The target is the cellulose synthase operon protein YhjQ, from Gammaproteobacteria.

Target sequence: MKVIAVVSAKGGVGKSTLAANLSAALHQQGRMLLTIDLDPQNALQHHFAEVAGEARPRMLEGVSAADTDWKAICQPSTAGVFFLPYGAVEEKRRRLFEQELERDQDWLARHLSDLHLVDDAIVVIDTPPGPSPYLQQALAVANLALVVTLCDAASYTAMPMIDGLIRTYAAERPDFLGSAYVINQVDSSRQLSKDITQIMHNILGPQILGIVHRDQAISEALAYNRDVLRYDPHGQGCHDILECARAIAARLAADTRHEQRS

Starting binder sequence: GPVEEILINWFRMLVTLLEQIKQSLPPSSASFKELRAAVLESMRETLEMLAAAIQASAEAADSEDEIAEVGENRRILAELRAEFRRLQ

Structure prediction before any mutation:
Amino acid sequence: MKVIAVVSAKGGVGKSTLAANLSAALHQQGRMLLTIDLDPQNALQHHFAEVAGEARPRMLEGVSAADTDWKAICQPSTAGVFFLPYGAVEEKRRRLFEQELERDQDWLARHLSDLHLVDDAIVVIDTPPGPSPYLQQALAVANLALVVTLCDAASYTAMPMIDGLIRTYAAERPDFLGSAYVINQVDSSRQLSKDITQIMHNILGPQILGIVHRDQAISEALAYNRDVLRYDPHGQGCHDILECARAIAARLAADTRHEQRS
Amino acid sequence: GPVEEILINWFRMLVTLLEQIKQSLPPSSASFKELRAAVLESMRETLEMLAAAIQASAEAADSEDEIAEVGENRRILAELRAEFRRLQ
């Protein structure tokens, strides 16, 4: 299996939306996809709830519950992506869970191993923004850190923090391929956005997998609990997400050749 | 410890970001002014967080190695503060 940790330095960058839509795009390429929600906001499930459009799955057990059997709680979706929700937990349980993650640095690795996924499976892990025990767990197992950022001043100044966390928790692992960036919600009509995007290209070069333009269809698809690929297949947002997924797959394919030689 | 190392590295990377702004944008542009101000404010905040982390470590230190680390981090903070003053 290959693990993608979807990470961000700050909130409000559309990270969970990209995690869900990229998972759908990678699945369309023929890969088994499991998406895991490690964000206490418990929002990833809404991207996959089309079948449950009559009722939201608020009663779903998630990875945050005590003594959870992941095979039993794993949910299928109409996009063909399997997902593990964070789950609805009380504040007291959330704090205890975070303490458990701090004490057990192998928690996520062990649960992933116990799933016995097929060799070509892709796991996409959505994380809360910034430093957390969830981010540390995800980066400890990731083959690829996918950084979601905006082209604004706050996102620009936050880049060093997320880069530092990736270096601390992932960069020394021999199976870590590196970090890659998606610049989200790009609005080319604004001069500051153009200037920041150019600076980011100068700094990051080939680490930028792509950009996703601001596209109303993406938020509309979420209102229908669907990915944008099925909602608006000819739109800019769909095109941008498909291009990012191709770039991700190319990175993972290069590593597959390396693993076959070892 | 690890918090101090992260904050020191964060400050040093903010210096790199400031240099990228200078290389990429005219100083007269609105974008230059906005980005430079944002980076400088983040640098100030990072130094404040580093000072607080060092103080917390100093209050908890009880071994020769821990005391020596606090001293080294105070020296580094002074260097970073001097650099911040020069960049303004």

Every structure and outcome here is a computed prediction, not a laboratory measurement.

What happens with glycine in place of the binder's Leu14, a first-helix residue that rests on the target's Pro160? Predicted binding stays about the same, so the starting design remains the baseline. Glycine makes no lasting contact, while the binder's Leu17 picks up the target's Thr157. The Leu14 side chain appears dispensable.

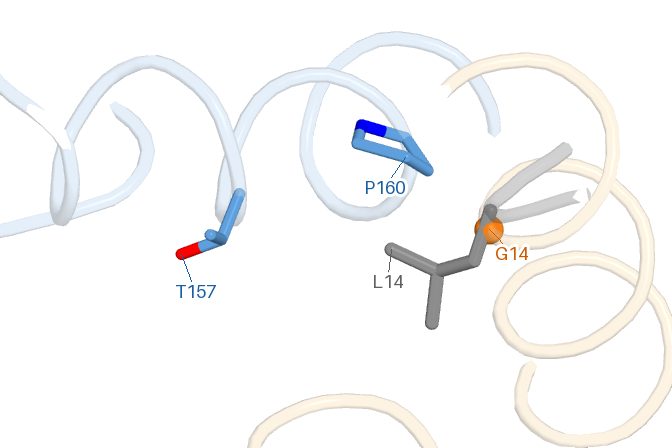
Glycine in place of Leu14 near Thr157 and Pro160, with the old side chain gray, the new residue orange and target residues blue. Dashes in these pictures mark polar contacts in a single prediction; some don't hold up in repeat predictions, and the text doesn't count them.

How about threonine in place of Leu35, which sits in the second helix against the target's Ala153, Tyr156 and Ile196? This mutant is predicted to bind worse and is dropped. It cannot be placed reliably on the target, but a smaller, polar side chain probably suits this hydrophobic patch poorly.

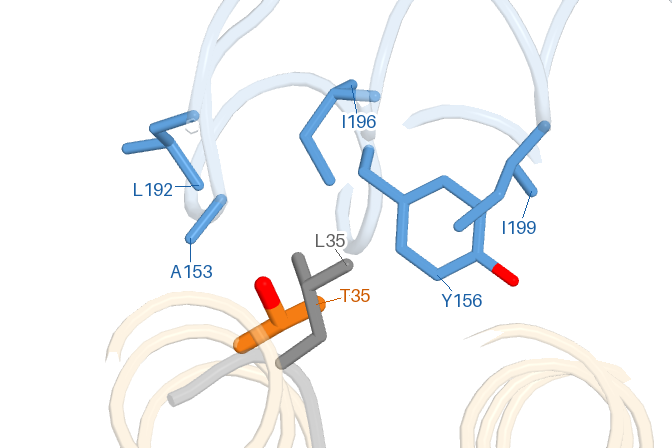
Threonine in place of Leu35, with the target's Ala153, Tyr156, Leu192 and Ile196.

What does threonine do in place of Ser42, a second-helix residue that only grazes the target's Thr157? The mutant is predicted to bind far better and becomes the baseline. Thr42 both packs against Thr157 and hydrogen-bonds to it. Elsewhere on the binder, Trp10 gains a hydrogen bond to the Thr157 backbone, and Leu14 loses touch with the target's Pro160. Threonine's extra methyl group likely adds packing and helps orient the hydroxyl.

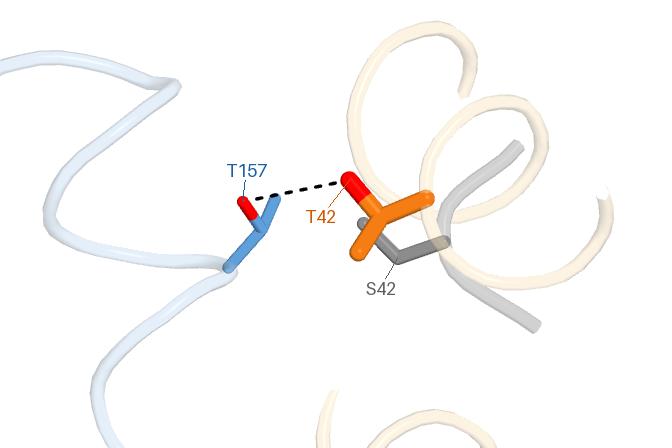
Threonine in place of Ser42, beside the target's Thr157.

And alanine in place of Thr42, with its packing and hydrogen bond to the target's Thr157? Predicted binding is worse, so threonine stays. Alanine still touches Thr157 but has no hydroxyl, which suggests that the hydrogen bond contributes.

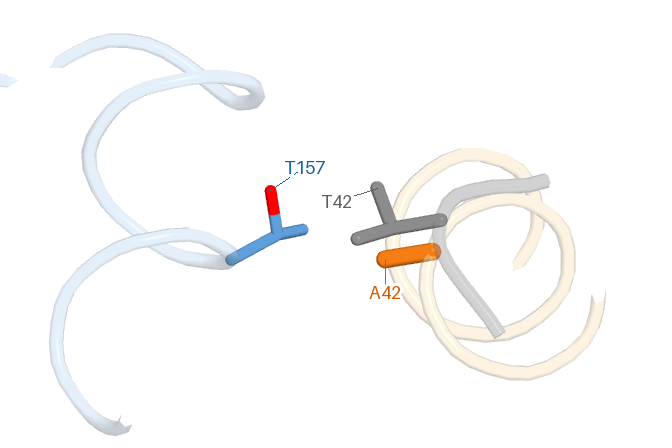
Alanine in place of Thr42, beside the target's Thr157.

What comes of phenylalanine in place of Leu35, which in this baseline touches the target's Ala153, Tyr156, Leu192 and Ile196? The mutant is predicted to bind far worse, and leucine is kept. No dependable bound arrangement emerges. Phenylalanine is hydrophobic too, so the trouble may be fitting its rigid ring into a space that suits leucine.

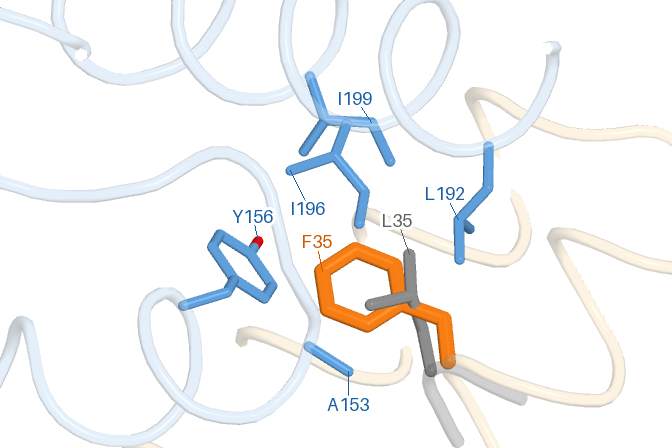
Phenylalanine in place of Leu35, among the target's Ala153, Tyr156, Leu192 and Ile196.

How does the second helix take phenylalanine in place of Ser31, which touches and hydrogen-bonds to the target's Asp195? Far worse binding is predicted, and the baseline holds. The binder's position becomes uncertain, plausibly because the replacement removes a hydrogen bond and puts a bulky, nonpolar ring beside a charged group.

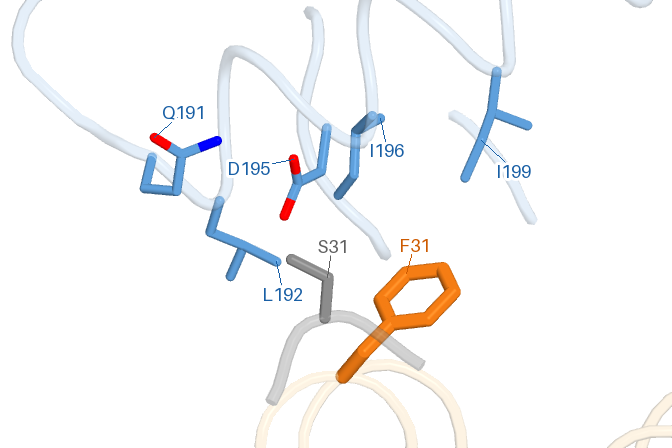
Phenylalanine in place of Ser31, with the target's Gln191, Leu192 and Asp195.

What about lysine in place of Leu17, a first-helix residue that lies against the target's Tyr156 and Pro160 and hydrogen-bonds to Tyr156 through its backbone? Predicted binding is essentially unchanged, and leucine stays. Lysine keeps those contacts, and the binder's Gln20 adds a hydrogen bond to Tyr156. Lysine's long hydrocarbon stem can probably stand in for leucine, while the backbone bond needs no particular side chain.

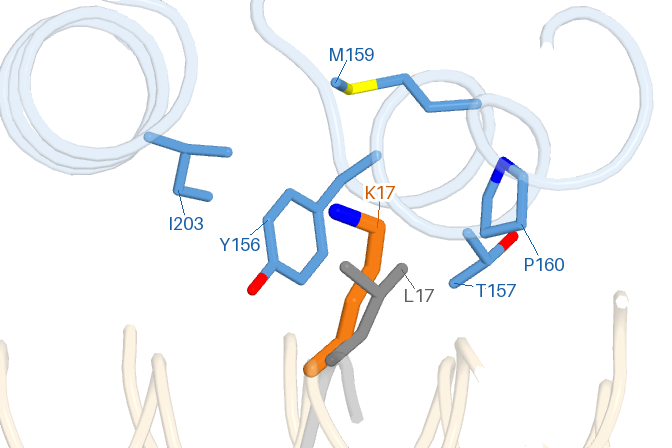
Lysine in place of Leu17, with the target's Tyr156, Met159 and Pro160.

What is the effect of tyrosine in place of Ile21, another first-helix contact with the target's Tyr156? This mutant is predicted to bind far worse and is set aside. The new ring only brushes the target's Tyr156 and Ile199, suggesting that it cannot settle where the more compact isoleucine sits.

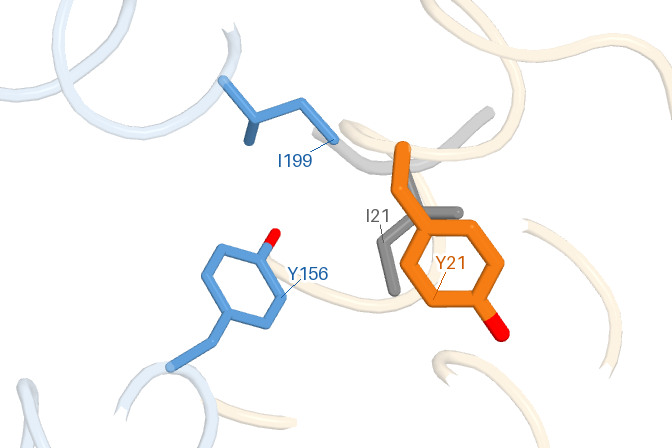
Tyrosine in place of Ile21, near the target's Tyr156 and Ile199.

How does leucine fare in place of Thr42, the hydrogen-bond partner of the target's Thr157? The prediction is far worse binding, so threonine is retained. There is no trustworthy complex to inspect, but leucine lacks the hydroxyl, as alanine does, and its bulk may also crowd the site.

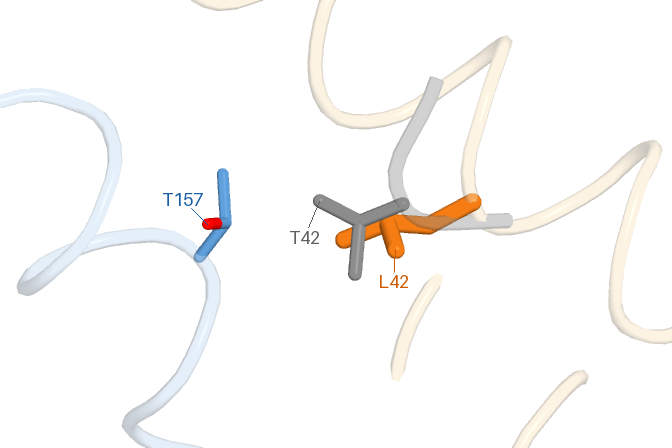
Leucine in place of Thr42, beside the target's Thr157.

What if one mutant carries serine in place of Leu14, phenylalanine in place of Ile21 and lysine in place of Leu25? In the baseline, Leu14 touches the target's Thr157, Ile21 meets its Tyr156, and Leu25, in the loop, rests on its Asp195 and Ile199. The combination is predicted to bind far worse and is dropped. It finds no reliable position on the target. A ring at position 21 is a reasonable suspect, given the tyrosine result, but the three effects cannot be separated.

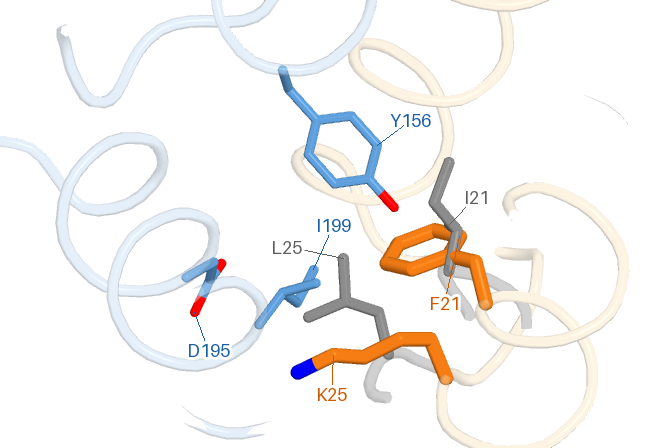
Lysine in place of Leu25 and phenylalanine in place of Ile21, laid onto the baseline's pose near the target's Tyr156, Asp195 and Ile199.

What follows from leucine in place of Gln20, which reaches from the first helix to the target's Ile203? The mutant is predicted to bind about as well as the baseline, which stands. Leucine touches Ile203 too, so a more hydrophobic side chain seems to add little here.

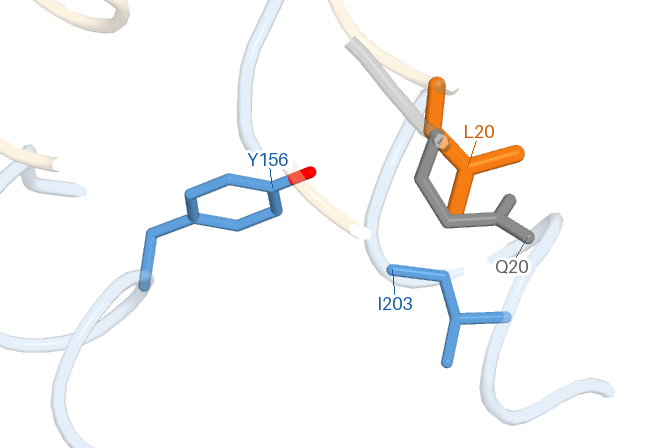
Leucine in place of Gln20, with the target's Tyr156 and Ile203.

And proline in place of Ala30, a second-helix residue with no consistent target contact? Predicted binding holds level, and alanine stays. Proline makes no lasting contact either. It often disrupts helices, but may be tolerated this close to the start of one.

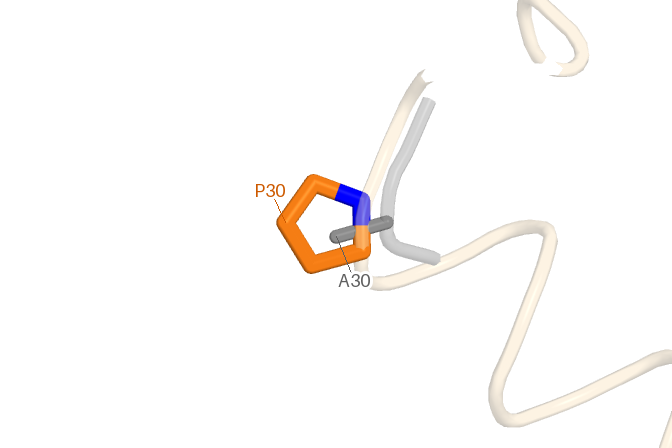
Proline in place of Ala30, with no target residue close enough to draw.

What happens with tyrosine in place of Asn9, a first-helix residue that also lacks a consistent target contact? Far better binding is predicted, and this mutant becomes the baseline. Tyr9 hydrogen-bonds to the target's Asp163 and lies against Asp163, Gly164 and Arg167. The longer side chain probably spans a gap that asparagine cannot, offering a flat ring to the target helix and a hydroxyl to the aspartate.

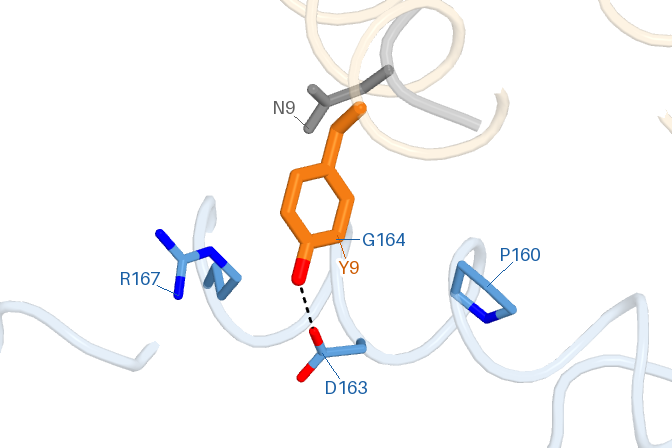
Tyrosine in place of Asn9, with the target's Asp163, Gly164 and Arg167.

How does the binder respond to phenylalanine in place of Trp10, methionine in place of Gln20 and valine in place of Ser31? Trp10, in the first helix, hydrogen-bonds to the backbone of the target's Thr157 and touches its Ala158, Pro160 and Met161. Gln20 meets the target's Ile203, and Ser31 bonds to its Asp195. The mutant is predicted to bind far worse and is not kept. Its placement is too uncertain to read contacts from. Two hydrogen-bonding groups vanish, and the earlier Ser31 result makes that serine's loss a plausible cause, though no replacement is isolated.

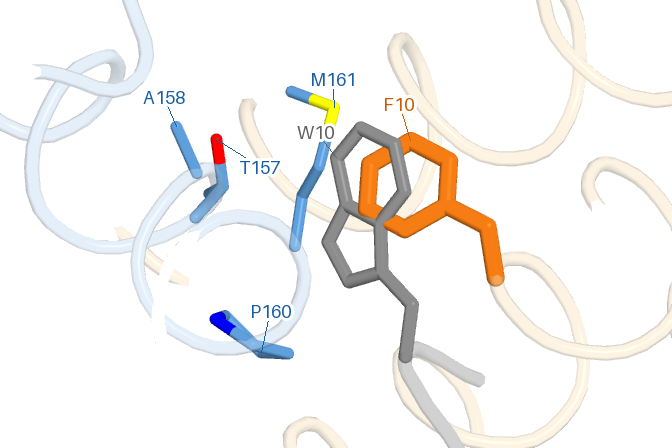
Phenylalanine in place of Trp10, with the target's Thr157, Ala158, Pro160 and Met161.

What about threonine in place of Trp10, phenylalanine in place of Thr16 and valine in place of Ile21, all in the first helix? Trp10 has the contacts just described, Thr16 has no steady partner, and Ile21 touches the target's Tyr156. This mutant is predicted to bind better, and all three replacements enter the baseline. Thr10 still touches the target's Pro160 and Met161 but gives up Ala158 and the hydrogen bond. Phe16 reaches the target's Ile203, and Val21 stays on Tyr156. The binder's Ile6 also gains the target's Gly164 and Thr168, and Leu14 returns to Pro160. Broader packing may outweigh the lost bond, but the credit belongs to the set.

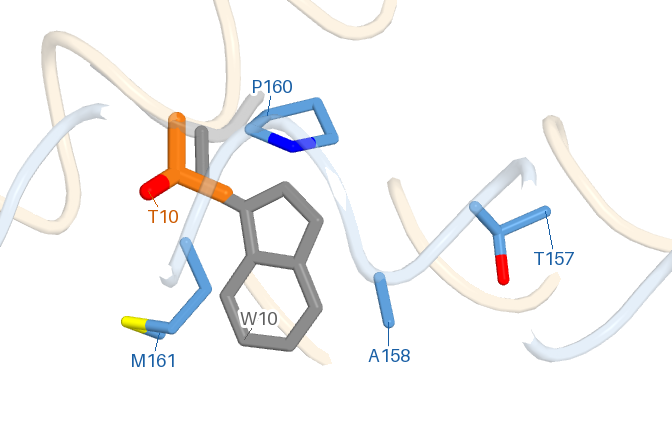
Threonine in place of Trp10, with the target's Thr157, Ala158, Pro160 and Met161.

That mutant is the best design overall and is predicted to bind far better than the start, with a confidently modelled interface. It carries Tyr9, Thr10, Phe16, Val21 and Thr42.

Final binder sequence: GPVEEILIYTFRMLVFLLEQVKQSLPPSSASFKELRAAVLETMRETLEMLAAAIQASAEAADSEDEIAEVGENRRILAELRAEFRRLQ

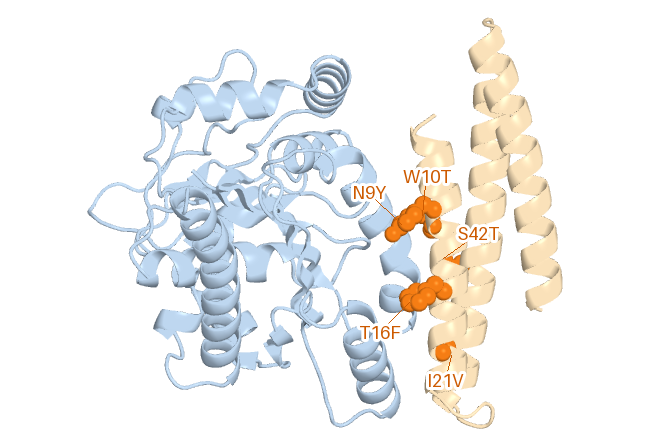
The whole final complex, with the target pale blue, the binder pale orange and side chains that differ from the start as orange spheres.

Against YhjQ, the predictions favor snug hydrophobic packing flanked by well-placed hydrogen bonds. Binder positions 17, 21, 35 and 39 gather around the target's Tyr156, with leucine preferred at 35 and compact isoleucine or valine suiting 21. The favored polar contacts come from hydroxyls: threonine at 42 for the target's Thr157, tyrosine at 9 for its Asp163 and serine at 31 for its Asp195. The binder's Ile6, Thr10 and Phe16 extend the packing, though their separate contributions are unknown, while positions 14, 17, 20 and 30 each tolerate the single replacement tried. The predictions argue against aromatic rings at 21, 31 and 35, a small polar residue at 35, and giving up the hydroxyl at 42.